# Side-chain changes in a minibinder against a tail fiber protein

Target, tail fiber protein: MSTQTLRVALPSEIIYVSGTVNGKAYTWTLVDGSWQAIVDRAADDTYAVALTAVNALGTSTNYTLTLYYGMLNLITDRTQADVDRVRQLAQKGFGNMTADEKAEWLNGLKGAYNASDLNRVGAAVAYVAGRLTGYGYVVSVSLRQDWQVTDIPTQESMTAYLADVAALRAALTVAAGTPEVPEDMEQLTWQEANNIEQILLDVDTLVTNMAAAWFYSGDLYAGEV

Starting binder: MRKVIELPVLDKEIDLSTQEGIKEAYKEVLREFFRREGLKPKEVAYLQIGYNRLYVEAIFDDGSERRYFVTISESKRSVTVEELE

Here is the predicted structure of the unmutated complex.
């Protein structure tokens, strides 16, 4: 049984909050300048929040918002050893592999760039773009999420792939430590593969931090753009 | 061993802008590579292991096996064939 802590920033004059999350009532408390509830974790990490916030004069205001708390399962920790493992197994030859080694190979080696890696990034791009759009940013992304192991990407499709990552990176002011988008996918290194996913993680973190700051201020989110 | 085969030297027009054309490039390069090396494999199997790279096994009539990484560069219009130990 798992839970998620939701945080909502409301105007400072609010002294009482009641409401529902995904149709279920929860207790809201003021903690460190934000109103919080500990709710059942939603399977899709999406929370439809409906609040009634009351000030000291008894005036109530209703807030309806959708919060996203999805965890991206991005891979940012590939190493040279992962790449060496690909070569090691290839040198052994598929027919000489054990059953476990064959399963490892067919499920997609971490040191290779598999269809599953393309799909994970595509899903993350769509997710982060959706969050940005929900906060009023204009982003346009086109990444597919249905790559098959038998598909062979074209240069045009990989240019579009990197362009979407670049668009998300450019949508916010990223930290100096956020990596640059690789120039192209040809001879992609393990470092560049990590960098692609690190960019998405960094942007997603910024969206989360920005949302928290908007909720703390209360003056930008409650009907303002 | 590592050999680079440039697509313009092949006697066939190959369109790298499509998935079908890229598959054709791999096929024609492997055909030319085996011709140049004097090899006549009985069976060739492959698995894609990256955006632009195949793992290839060639099996010969005597039961021997050779293994390769085959990497395409669309920008350079060339394919690199690396034989594995």
């Amino acid at each position: 049984m798992s839970t998620q802590t939701l945080r909502v920033a409301l105007p400072s004059e609010i002294i009482y909050v009641s409401g529902t999350v995904n149709g279920k009532a929860y207790t809201w408390t003021l903690v460190d300048g934000s109103w919080q509830a500990i709710v059942d974790r939603a399977a899709d990490d999406t929370y439809a929040v409906a609040l009634t916030a009351v000030n000291a004069l008894g005036t109530s205001t209703n807030y309806t918002l959708t919060l996203y708390y999805g965890m991206l399962n991005l891979i940012t920790d590939r190493t040279q050893a992962d790449v060496d493992r690909v070569r090691q197994l290839a040198q052994k030859g598929f027919g000489n592999m054990t059953a476990d080694e064959k399963a490892e190979w067919l499920n997609g080696l971490k040191g290779a760039y598999n269809a599953s890696d393309l799909n994970r990034v595509g899903a993350a791009v769509a997710y982060v773009a959706g969050r940005l759009t929900g906060y009023g940013y204009v982003v346009s992304v086109s990444l597919r999420q249905d790559w098959q192991v038998t598909d062979i990407p074209t240069q045009e499709s990989m240019t579009a792939y990197l362009a979407d990552v670049a668009a998300l990176r450019a949508a916010l002011t990223v930290a100096a430590g956020t990596p640059e988008v690789p120039e192209d996918m040809e001879q992609l290194t393990w470092q560049e593969a990590n960098n692609i996913e690190q960019i998405l993680l960094d942007v997603d973190t910024l969206v989360t931090n920005m949302a928290a700051a908007w909720f703390y201020s209360g003056d930008l989110y409650a009907g303002e753009v | 061993m590592r050999k680079v085969i440039e697509l313009p030297v092949l006697d066939k027009e190959i369109d790298l802008s499509t998935q079908e054309g890229i598959k054709e490039a791999y096929k024609e390069v492997l055909r030319e590579f085996f011709r140049r090396e004097g090899l006549k494999p009985k069976e060739v199997a492959y698995l894609q292991i990256g955006y632009n790279r195949l793992y290839v096994e060639a099996i010969f009539d005597d039961g021997s096996e050779r293994r390769y990484f085959v990497t395409i560069s669309e920008s350079k219009r060339s394919v690199t064939v690396e034989e594995l130990e």

Nothing here was measured; every structure and every effect on binding was predicted.

## 1. L47I and E74D

Binder L47, on strand 2, lay against target W105, while binder loop residue E74 hydrogen-bonded to the backbone of target Q155. Changing both was expected to leave affinity about the same, so the starting binder remained the working design. I47 kept the tryptophan contact, but the shorter D74 only grazed target Q155 and E186. The lost hydrogen bond was apparently dispensable or compensated elsewhere.

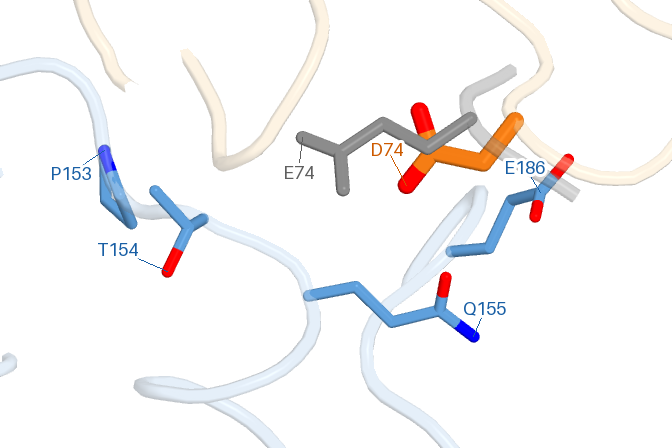
E74D beside target Q155 and E186, with the old side chain in gray, the new one in orange and target residues in blue. Only one of the repeated predictions is pictured each time, with dashes for its possible hydrogen bonds; the text goes by what most predictions agree on, which may be fewer bonds.

## 2. E82D and L84Y

Binder E82, on strand 5, formed a salt bridge with target R87, and binder loop residue L84 touched target A90. The variant was expected to reduce affinity greatly and was dropped. It could not be placed reliably on the target, leaving no contacts to explain the loss.

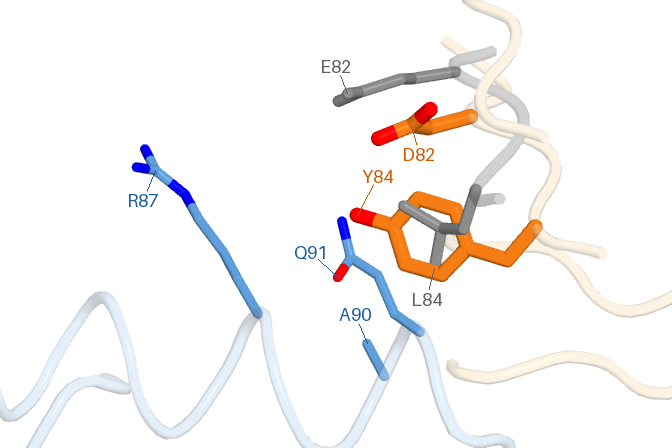
L84Y and E82D near target R87, A90 and Q91.

## 3. E13N, E74Q and S75G

These changes fell in binder loops: E13 had no stable partner, E74 bonded to the backbone of target Q155, and S75 bonded to target E186. Together they were expected to enhance affinity, and the variant became the working design.

Q74 hydrogen-bonded to the backbone of target P153 as well as Q155, plausibly because an amide can donate hydrogen bonds where a carboxylate only accepts. N13 and G75 made little or no contact. Elsewhere, binder Q48 and Y51 gained bonds to the target backbone, while binder S73 lost its bond to target E186.

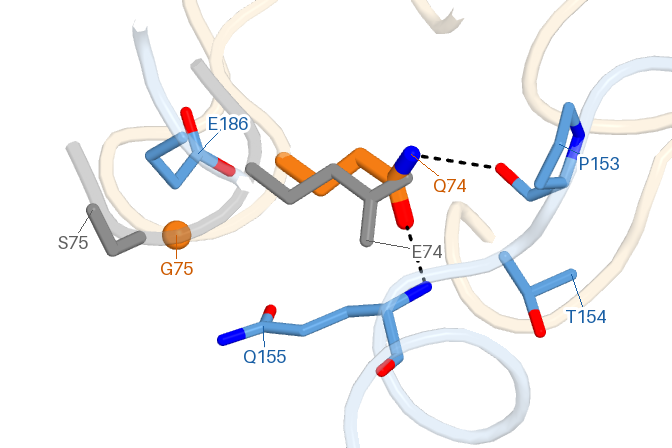
E74Q and S75G with target P153, T154, Q155 and E186.

## 4. L47E and V79M

Binder L47 now rested against target F94 and W105, whereas binder V79, on strand 5, made no lasting contact. Affinity was expected to be enhanced, and both changes were carried forward.

E47 stayed against target W105 and added a hydrogen bond, presumably accepting from the indole NH. M79 still had no stable partner, but binder Y51 gained contacts with target Y113 and L188. Neither change was tested alone.

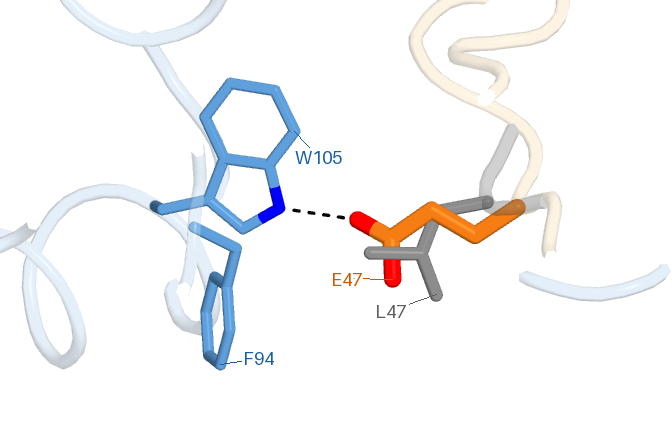
L47E next to target F94 and W105.

## 5. I22M and F69Y

Binder I22, on helix 1, contacted target I152 and T154, and binder F69, on strand 4, lay across target R87 and A90. This pair was expected to reduce affinity sharply and was not kept. M22 lost the T154 contact, Y69 kept its neighbors, and binder Q48 and Y51 lost bonds to the target backbone. Either the flexible methionine or the added hydroxyl may have shifted how the binder sat.

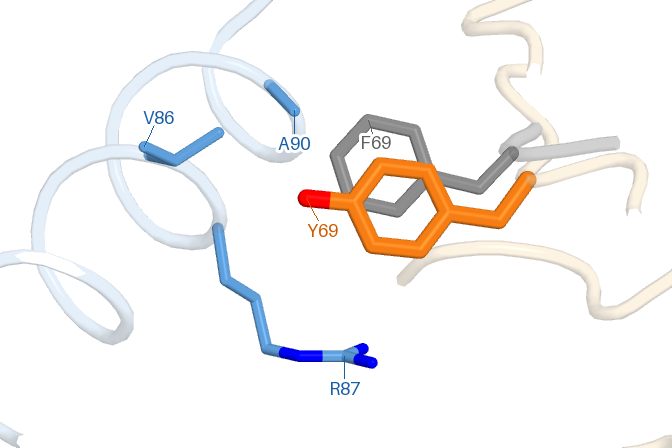
F69Y alongside target V86, R87 and A90.

## 6. Q19P and F69Y

Binder Q19, on helix 1, touched target D151 and I152 and bonded to the I152 backbone; binder F69 met target R87 and A90. A large reduction in affinity was expected, so the working design stood. No dependable binding arrangement emerged. Proline lacks the glutamine amide and can distort a helix, but F69Y may also have contributed.

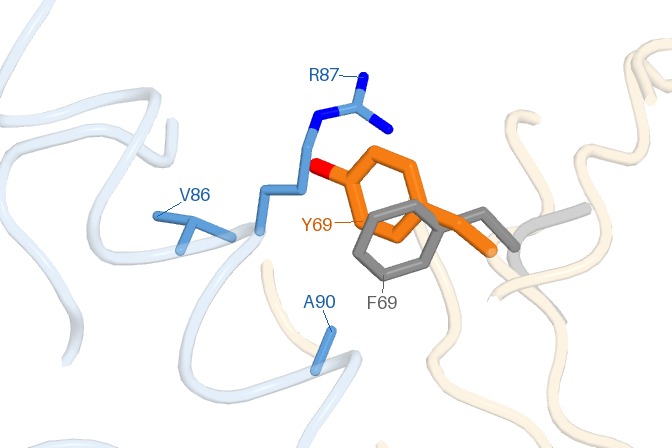
F69Y with target V86, R87 and A90.

## 7. E47W, I49R and R67Y

Binder E47 bonded to target W105, and binder loop residue I49 touched target W105 and A112. On strand 4, binder R67 bonded to the backbone of target A90 and Q91. The combination was expected to reduce affinity severely and was set aside.

W47 and Y67 still touched the target but without those hydrogen bonds, while R49 reached target V86 and bonded to the W105 backbone. Aromatic bulk probably made a poor substitute for polar groups, especially an arginine suited to the carbonyls of a target helix.

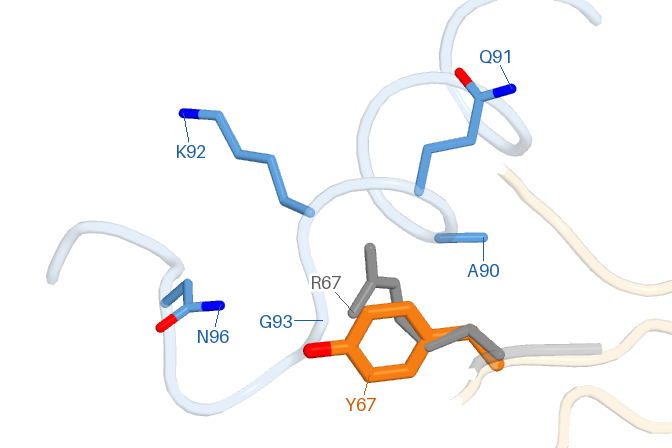
R67Y near target A90, Q91, K92 and G93.

## 8. L10T and K23E

Binder loop residue L10 had no persistent contact, and binder K23, on helix 1, leaned on target I152. These changes were expected to enhance affinity and entered the working design.

E23 kept the I152 contact, T10 found no stable partner, and binder Q19 gained a bond to the backbone of target T150. The charge reversal may have adjusted helix 1, though contacts at the changed positions did not explain the gain.

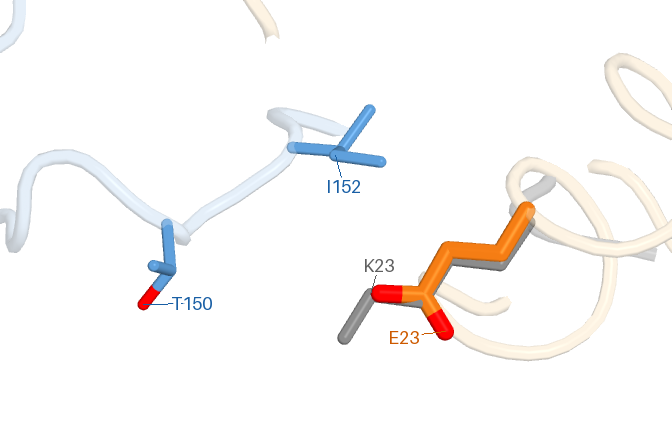
K23E beside target T150 and I152.

## 9. Y51L and S73H

Binder loop residue Y51 sat among target Y113, P153, M185 and L188, hydrogen-bonding to the backbone of target Y113, M185, Q187 and L188. Binder S73, on strand 4, was again bonded to target E186. Expected affinity hardly moved, and the working design was retained.

L51 gave up the hydrogen bonds but reached target L118 and M158 alongside Y113, M185 and L188. H73 only brushed the target. The added nonpolar contact may have offset the polar losses.

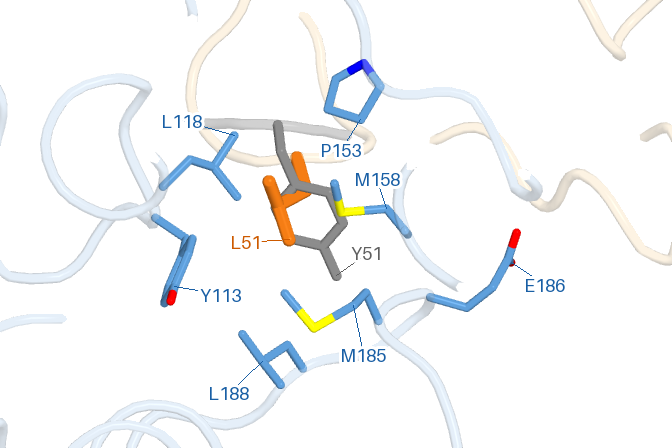
Y51L among target Y113, L118, M158, M185 and L188.

## 10. I22L and I72Q

Binder I22 touched target I152 and T154, while binder I72, on strand 4, bonded through its backbone to target Q187. No appreciable shift in affinity was expected, and neither change was adopted. Both new residues preserved those contacts, although binder Q19, Q48 and Y51 lost some of theirs. Leucine likely filled a similar space, and a backbone bond need not depend on the side chain.

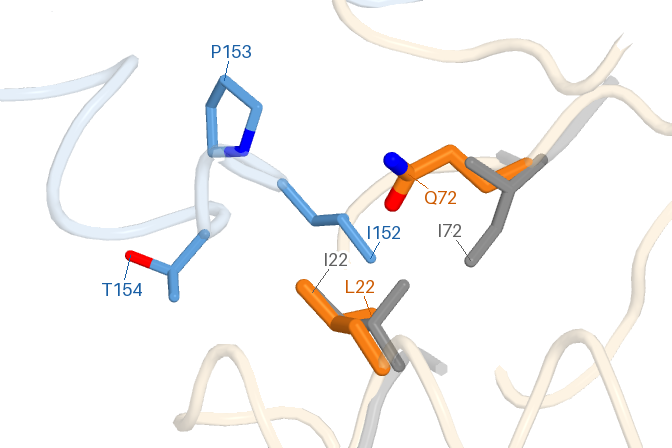
I22L and I72Q, shown with target I152, P153 and T154.

## 11. I22A and L84E

Binder I22 covered target I152 and T154, and binder L84 now lay against target A90 and Q91. The variant was expected to reduce affinity greatly and was discarded. Its position on the target was too uncertain to yield contacts. Removing nonpolar bulk at separate parts of the interface was a plausible cause.

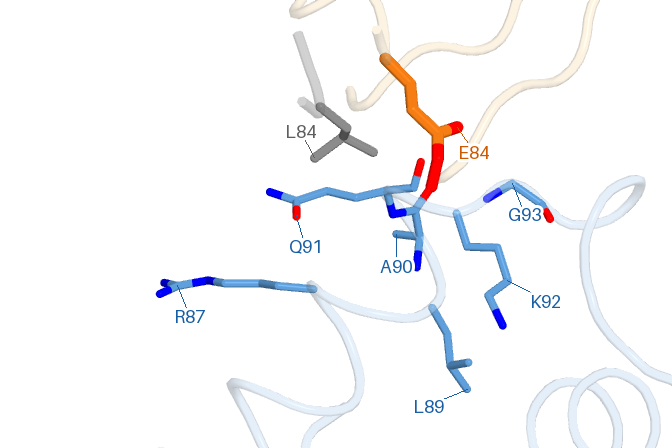
L84E near target R87, A90 and Q91.

## 12. Y51P and L84E

Binder Y51 occupied the site around target Y113 and M185, with binder L84 against target A90 and Q91. A steep reduction in affinity was expected, leaving the working design in place. No trustworthy complex was obtained. Proline may have bent the loop, or glutamate may have been ill-suited beside target A90.

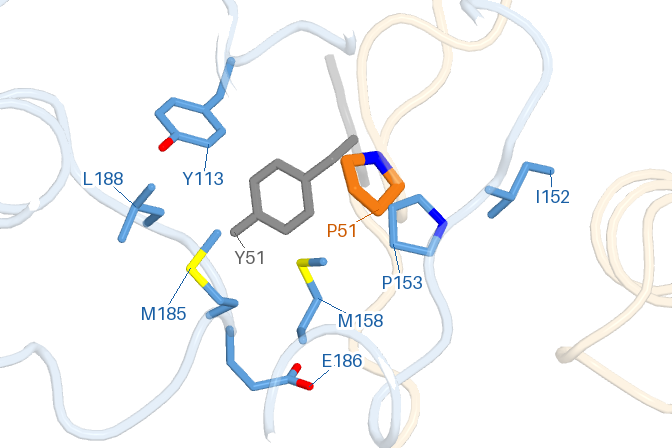
Y51P laid onto the earlier design's pose, near target Y113, P153, M185 and L188.

## 13. F69L and L84I

Binder F69 and L84 shared target A90, also touching target R87 and Q91, respectively. Replacing them was expected to reduce affinity, so both stayed. I84 held its contacts, but L69 only skimmed A90, and binder E57 lost its bond to the backbone of target F94. Leucine probably could not span the surface that the ring had covered.

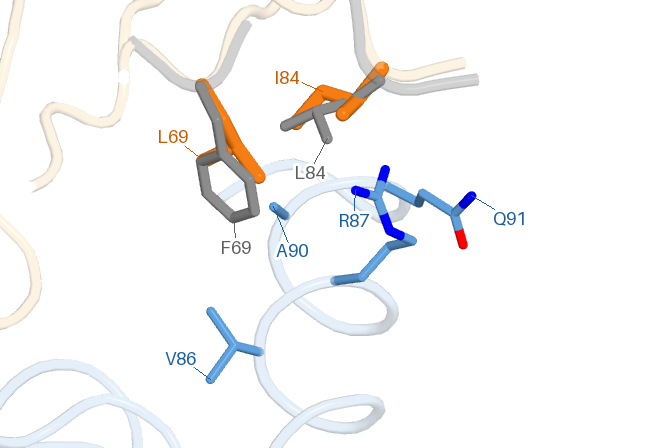
L84I and F69L with target V86, R87, A90 and Q91.

## 14. Y51D, R53M and F69L

Binder Y51 filled its largely nonpolar site, binder R53 on strand 3 grazed target V86 and A112, and binder F69 met target R87 and A90. These changes were expected to reduce affinity heavily and were not retained.

D51 kept only its backbone bond to target Y113 and its contact with target P153. M53 had no stable partner, and L69 lost target R87. A short, charged side chain in a nonpolar site likely added to the cost of losing the ring at position 69.

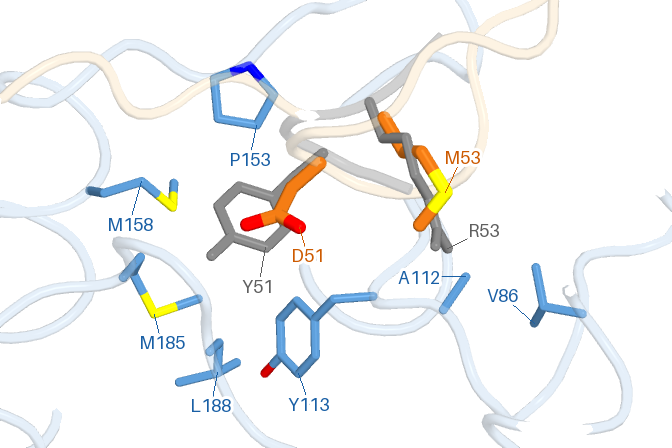
Y51D and R53M near target V86, A112, Y113, P153 and M185.

## 15. Y51R, F69S and E82D

Binder Y51 nestled by target Y113 and M185, while binder F69 and E82 engaged target R87 by ring contact and salt bridge. Affinity was expected to be greatly reduced, and the variant was dropped. With no reliable placement, the cause remained uncertain: charge at 51, lost bulk at 69 and shorter reach at 82 were all candidates.

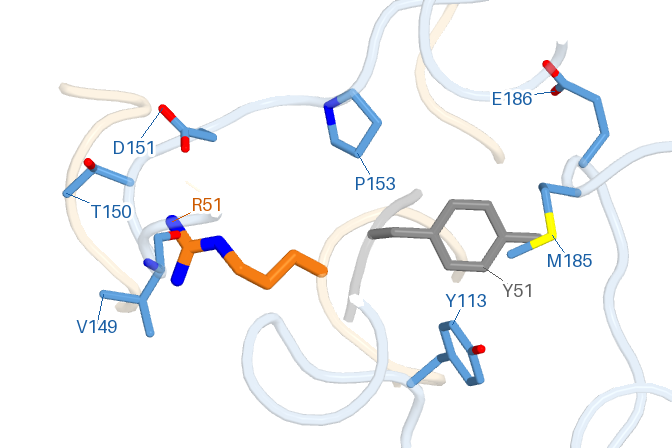
Y51R with target Y113, D151, P153, M185 and E186.

## The resulting design and what the target favored

Variant 8 was the best overall, carrying L10T, E13N, K23E, L47E, E74Q, S75G and V79M. Together these were expected to enhance affinity greatly over the starting binder.

Final binder: MRKVIELPVTDKNIDLSTQEGIEEAYKEVLREFFRREGLKPKEVAYEQIGYNRLYVEAIFDDGSERRYFVTISQGKRSMTVEELE

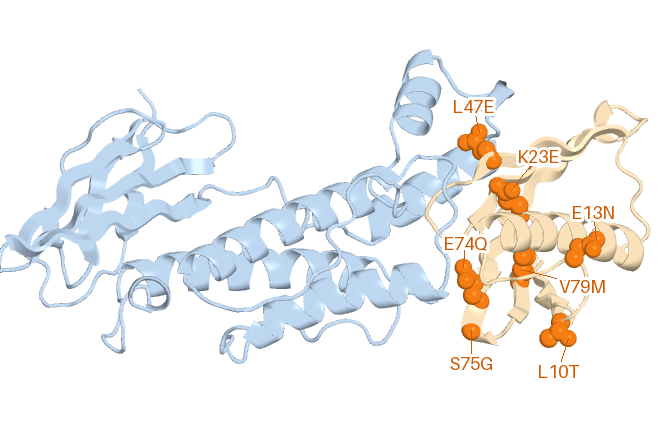
The whole final complex, with the target in pale blue, the binder in pale orange and side chains that differ from the start as orange spheres.

Because changes always came in groups, preferences at single positions were inferred. The predictions favored nonpolar anchors on the binder: tyrosine or leucine at 51 among target Y113, M185 and L188; isoleucine or leucine at 22 against target I152 and T154; and phenylalanine at 69 with leucine at 84 around target A90. Binder I49 and Y55 lay against target W105.

Around these anchors, the predictions favored polar side chains long enough to reach their partners. Binder Q19, Q48 and Q74 bonded along the target backbone from T150 to Q155, and binder E57 and R67 did so from A90 to F94. Glutamates at binder 47 and 82 met target W105 and R87, respectively.

The predictions disfavored variants with proline at binder 19 or 51, charge at 51 or 84, alanine or methionine at 22, aromatics at 47 and 67, aspartate at 82, or any tested replacement of F69.